# A nanobody against an SMc04008-like domain, one variant at a time

A proline stands in a loop of the target, an SMc04008-like domain-containing protein, and the starting nanobody surrounds it with aromatic rings and small side chains. Nothing here is measured in an experiment: all structures and effects on binding are computed predictions.

Target sequence: MDDATRTELEAAAFRAMRDHLRARTDVQNIDMMNLAGFCRNCLSRWYQEAAEARGVPMDKETARELVYGEPYDQWRAKHQTEASDAQKAAFARSHAEH

Starting binder sequence: EVQLLESGGGEVQPGGSLRLSCAASGFTFSSYTMSWYRQAPGKQREWVSTIRKSGKIKYAESVKGRFTISRDNAKNTLYLQMSSLRAEDTAVYYCAAAEVDPRRGTYKAYWGQGTLVTVKP

Numbering runs sequentially along each chain, with no antibody scheme. The proline is target P57, contacted by binder Y37, A96, Y107, A109 and W111. Nearby, binder W47 and T50 meet target D59, while the binder's CDR3 loop reaches the target's helical residues R22, T62, E65 and L66. Each variant is built on the best design so far, called the current lead, and compared with it.

## CDR3 along the target's helices

The first variant, P102->S, is predicted to improve binding. Binder P102 rests against target E65 and G69, and its backbone hydrogen-bonds to target R22. Serine keeps all of this and adds a hydrogen bond to E65. Proline cannot donate a hydrogen bond, so a small donor plausibly suits this acidic spot better. S102 is carried forward.

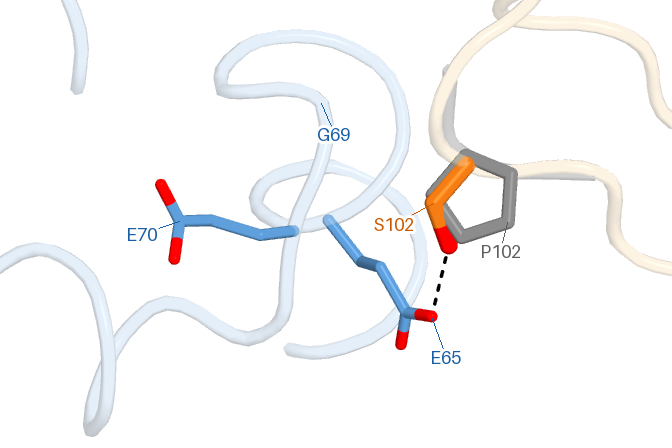
Binder P102->S beside target E65, G69 and E70, with the old side chain in gray, the new one in orange and target residues in blue. The close-ups each come from a single predicted structure, whose polar contacts are dashed; some don't hold up in repeat predictions, and the text doesn't count them.

With V100->Y, the modelled interaction gets weaker. In the current lead, valine touches target L66, and tyrosine reaches target E65 as well. However, binder S102 loses its hydrogen bonds to target R22 and E65, and binder T50 loses its bond to target D59. The bulky ring may gain its contact by pushing other residues out of position. Valine stays.

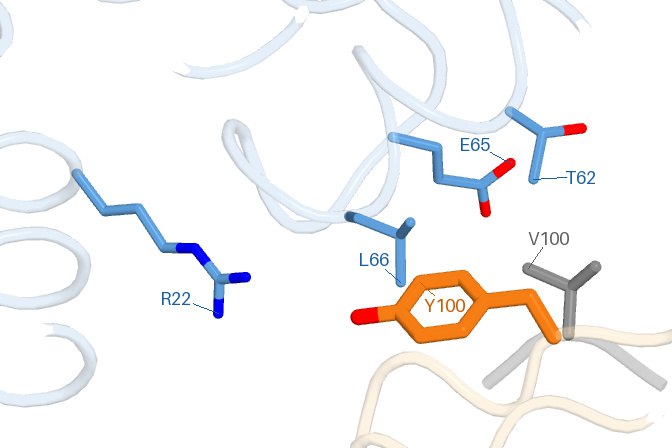
Binder V100->Y with target R22, T62, E65 and L66.

Y107->W is predicted to impair binding. Binder Y107 lies against target V56, P57, M58, T62 and L66 and hydrogen-bonds to the backbone of P57. Tryptophan retains only the V56 and M58 contacts. Its larger ring lacks a hydroxyl and apparently fits less well between loop and helix, so tyrosine is kept.

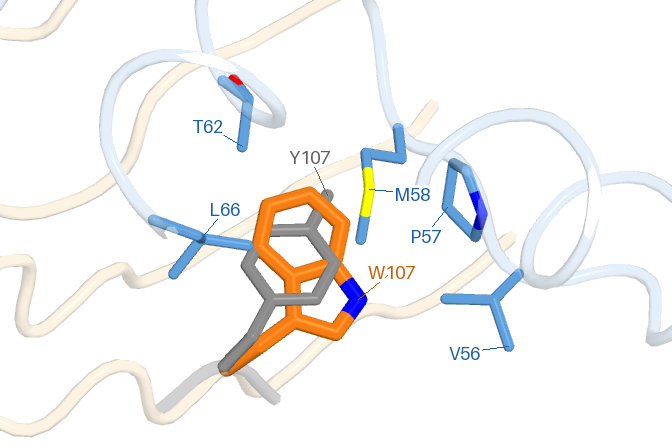
Binder Y107->W among target V56, P57, M58, T62 and L66.

Combining S102->Y with Y107->M greatly reduces predicted binding. The binder can no longer be placed reliably on the target, so there are no new contacts to interpret. Crowding at binder position 102 and loss of the ring and hydroxyl at 107 are both plausible causes. Neither mutation is kept.

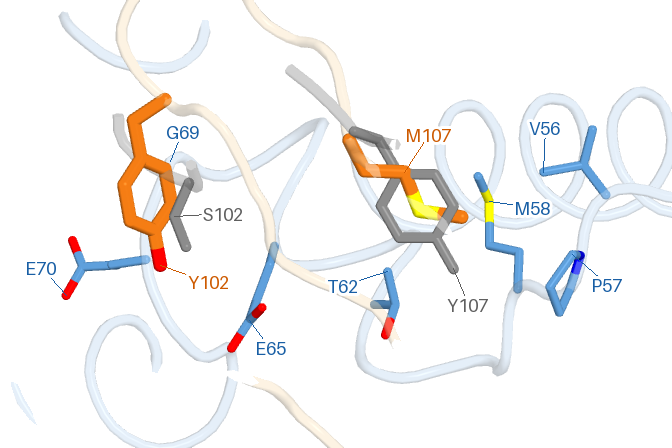
Binder S102->Y and Y107->M with target residues including P57, M58, T62, E65 and G69.

The pair T33->I and V100->L is predicted to be advantageous. In the binder's CDR1, T33 has no steady contact, and isoleucine only grazes target T62. Leucine keeps valine's contact with target L66 and extends to E65, as tyrosine does, but without the loss of neighbouring hydrogen bonds. A flexible aliphatic chain may fit where a rigid ring does not, although the benefit cannot be assigned to either mutation alone. Both enter the current lead.

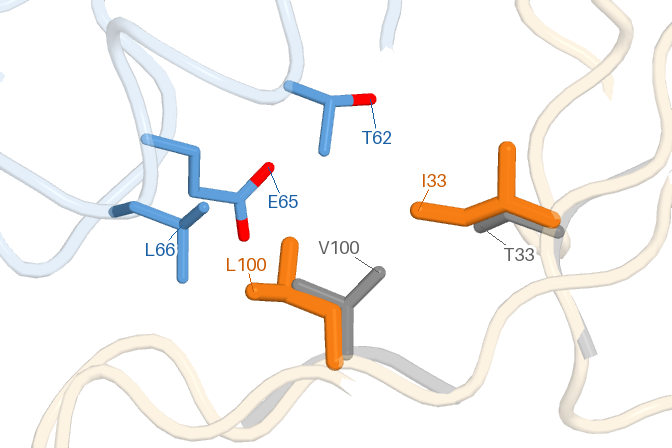
Binder T33->I and V100->L near target T62, E65 and L66.

## The CDR3 tip and the target's charged residues

S102->K is predicted to diminish binding sharply. Lysine forms a salt bridge with target E65, but gives up serine's hydrogen bond to that residue, its packing against target G69 and its backbone bond to target R22. Binder R103 also loses its backbone bond to R22. The long side chain probably displaces the loop, at a cost that a complementary charge cannot repay. Serine remains.

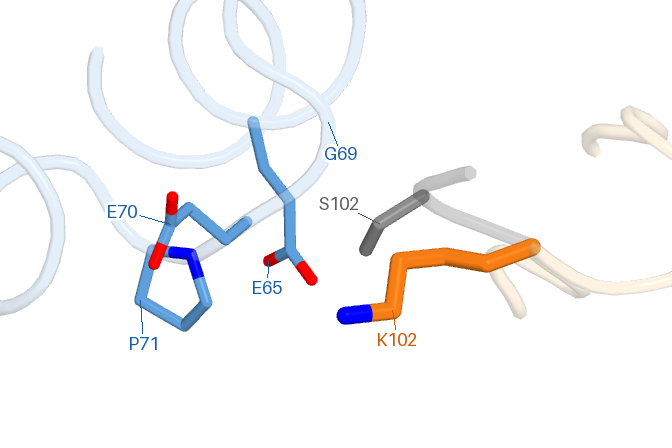
Binder S102->K beside target E65, G69, E70 and P71.

When R104->Y and G105->Q are made together, predicted binding is reduced. Binder R104 only brushes target R18, and binder G105 lightly touches target R18, Y47 and L66. The new tyrosine lies against target E65, G69 and E70, while the glutamine finds no steady partner. Binder S102 loses its hydrogen bonds to target R22 and E65, and binder K58 leaves target E61. This suggests a rearranged loop, which either mutation could cause, and both are dropped.

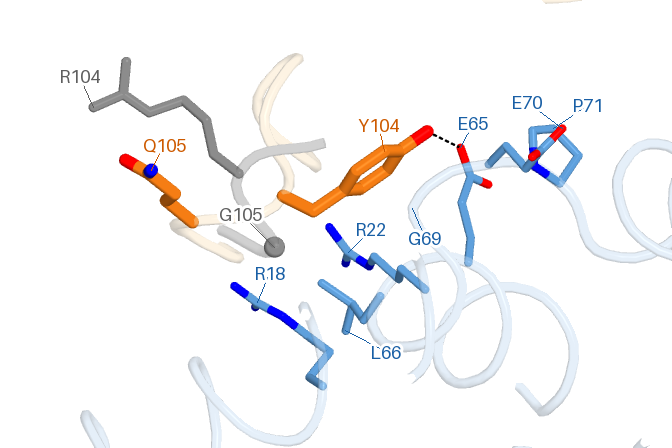
Binder R104->Y and G105->Q with target residues including R18, R22, E65, G69 and E70.

On its own, G105->L is predicted to be severely damaging. Leucine replaces glycine's faint contacts with packing against target R18, but the backbones of binder S102 and R103 both let go of target R22. Glycine takes little room and allows turns that other residues resist, and either property could matter here. The current lead keeps it.

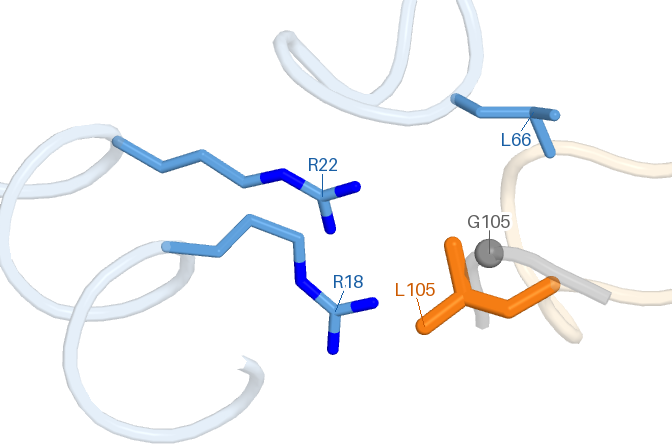
Binder G105->L near target R18, R22 and L66.

With K58->E and R104->T, the modelled interaction gets stronger. Where binder R104 barely reaches target R18, threonine bonds to it through its own backbone. In CDR2, binder E58 packs against target E61 as lysine does, but brings a negative charge close to target D59, which would normally be unfavorable. Binder S102 trades its hydrogen bond to target E65 for one to the backbone of target G69, and binder Y107 stops packing against target P57 and L66.

The new bonds may outweigh these costs, but the contacts do not settle why the pair helps or which mutation is responsible. Both are carried forward.

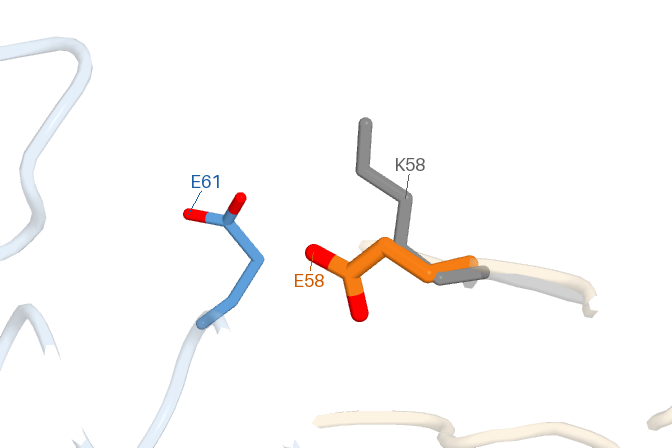
Binder K58->E beside target E61.

## Around the target's proline and across CDR2 and CDR3

S54->D together with A109->L is predicted to impair binding greatly. Binder position 54 has no steady contact before or after. Leucine at 109 touches target P57 as alanine does, but binder A96 loses its contact with that proline, and binder Y37 loses its hydrogen bonds to the backbone of target M58 and D59. A new salt bridge from binder K56 to target E61 does not compensate. Leucine may wedge the framework away from the target loop, though an effect of the added negative charge cannot be excluded. The pair is discarded.

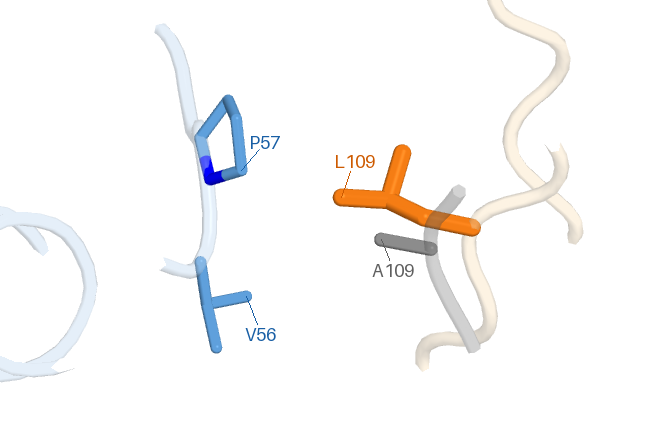
Binder A109->L next to target V56 and P57.

L100->V and S102->P restore the starting residues at these positions, and predicted binding is much reduced. Valine holds target L66 but no longer reaches E65. Proline keeps the backbone bond to target R22 but lacks serine's bond to target G69, and binder T104 loses its bond to target R18. The result agrees with the earlier gains without separating the two positions. L100 and S102 stay.

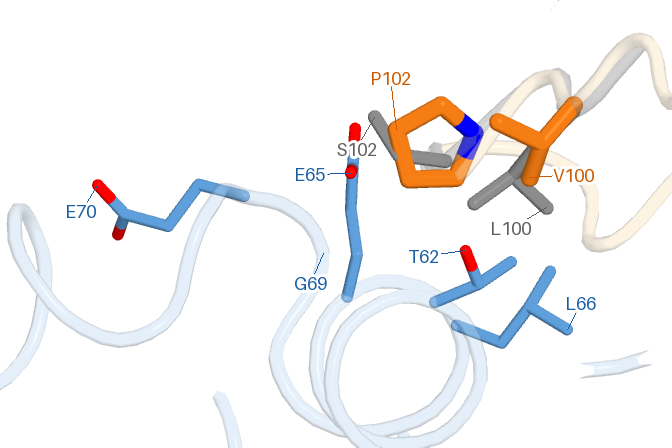
Binder L100->V and S102->P with target T62, E65, L66, G69 and E70.

After Y110->W, predicted binding is essentially unchanged. Either ring only skims target P57, so the larger one appears to have little to gain or disturb. The current lead stands.

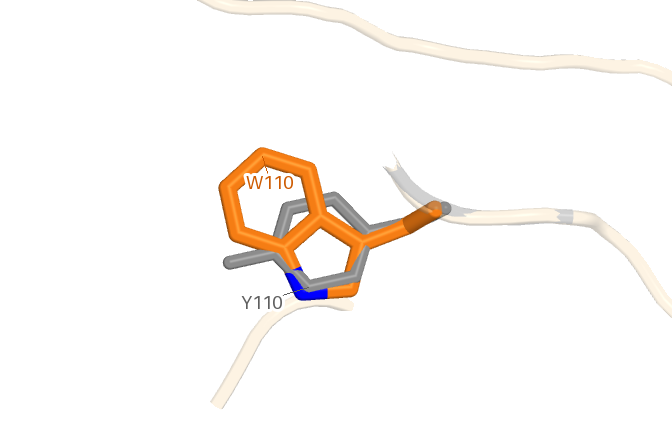
Binder Y110->W, with no target residue near enough to be drawn.

L100->M with R103->A is predicted to be tolerated, with no clear gain. Methionine keeps leucine's contacts with target E65 and L66 and adds T62, while binder Y107 regains target L66. Alanine preserves the bond that binder R103 makes to target R22, which makes sense because the bond comes from the binder's backbone. Neither mutation is adopted.

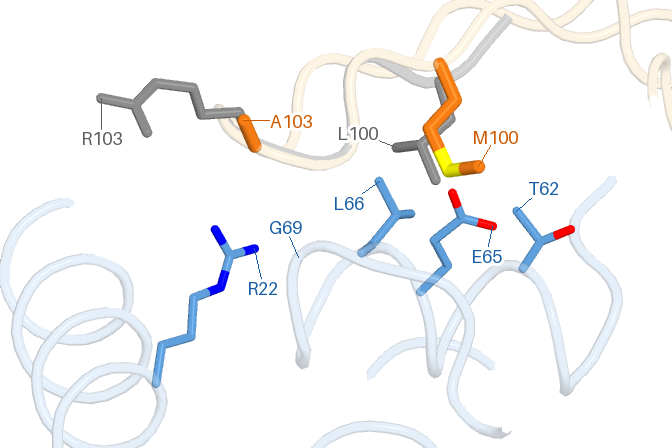
Binder L100->M and R103->A with target R22, T62, E65, L66 and G69.

For K56->Y combined with S102->Y, the modelled interaction gets far weaker. No dependable arrangement of the complex emerges. Tyrosine cannot reproduce the salt bridge from binder K56 to target D73, and it may be too large for serine's place by target E65 and G69. Both variants containing Y102 fare this way, which casts suspicion on it, but each carries another mutation. The current lead is retained.

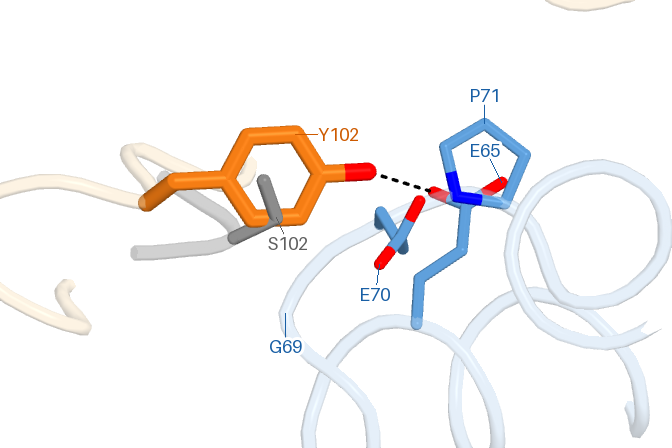
Binder S102->Y beside target E65, G69, E70 and P71.

Making G105->A and Y110->G together is predicted to diminish binding. Alanine adds a faint touch of target R22 to glycine's light contacts with R18 and L66, and binder position 110 still only grazes target P57. Binder W111 gains packing against target G55, but binder T104 loses its backbone bond to target R18. Even a methyl group may disturb the turn, or glycine at 110 may loosen the base of CDR3. Both mutations are left behind.

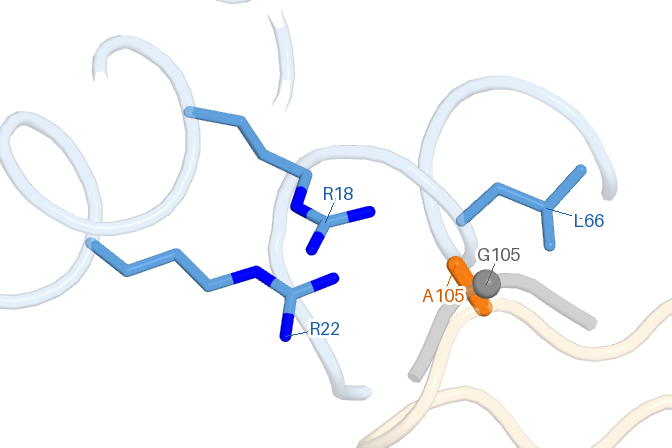
Binder G105->A near target R18, R22 and L66.

T106->Y leaves predicted binding about the same. Neither side chain makes steady contact with the target, which probably explains why the extra bulk matters so little. Threonine is kept.

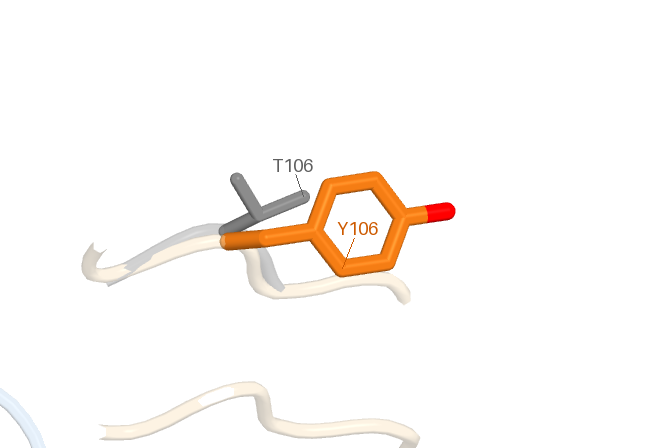
Binder T106->Y, with no target residue close enough to show.

## The whole interface

The best design overall carries T33->I, K58->E, V100->L, P102->S and R104->T. Its predicted binding is greatly improved over the start, although confidence in the modelled interface is only moderate.

Final binder sequence: EVQLLESGGGEVQPGGSLRLSCAASGFTFSSYIMSWYRQAPGKQREWVSTIRKSGKIEYAESVKGRFTISRDNAKNTLYLQMSSLRAEDTAVYYCAAAELDSRTGTYKAYWGQGTLVTVKP

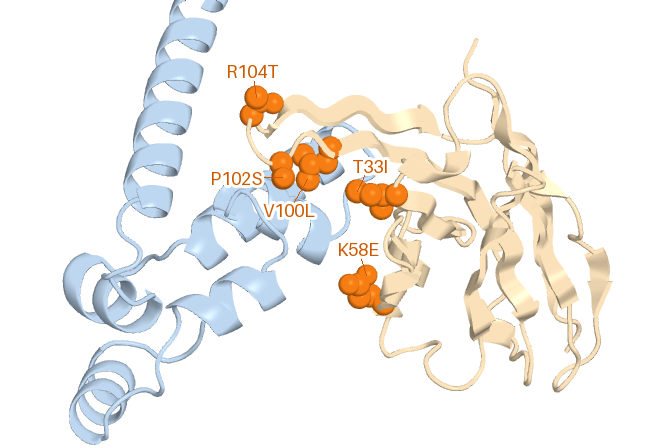
The final complex, with the target in pale blue, the binder in pale orange and side chains that differ from the start as orange spheres.

The predictions favor a close fit around the target loop from G55 to D59. Binder Y37, Y107 and W111 supply aromatic packing and hydrogen bonds to its backbone, while the small A96 and A109 sit against target P57. Binder W47, T50 and R52 meet target D59, and binder K56 pairs with target D73. Of these positions, only 107 is varied alone, and it prefers tyrosine to tryptophan.

Along the helices, the predictions favor a medium-sized, flexible hydrophobic residue at binder position 100, leucine or perhaps methionine, against target E65 and L66. They also favor a small hydrogen-bonding serine at 102 and glycine at 105, in a loop whose backbone at 102 to 104 bonds to target R22 and R18. Binder I33, E58 and T104 belong to favorable pairs, but their individual value is unknown. Binder positions 103, 106 and 110 appear to accept alanine, tyrosine and tryptophan, respectively.

The changes to avoid in the binder are an aromatic ring at 100, long or bulky side chains at 102 and 105, and probably extra bulk at 109. Against this target, a new side-chain contact is generally predicted to be a poor trade when it costs the backbone hydrogen bonds that hold the loops together.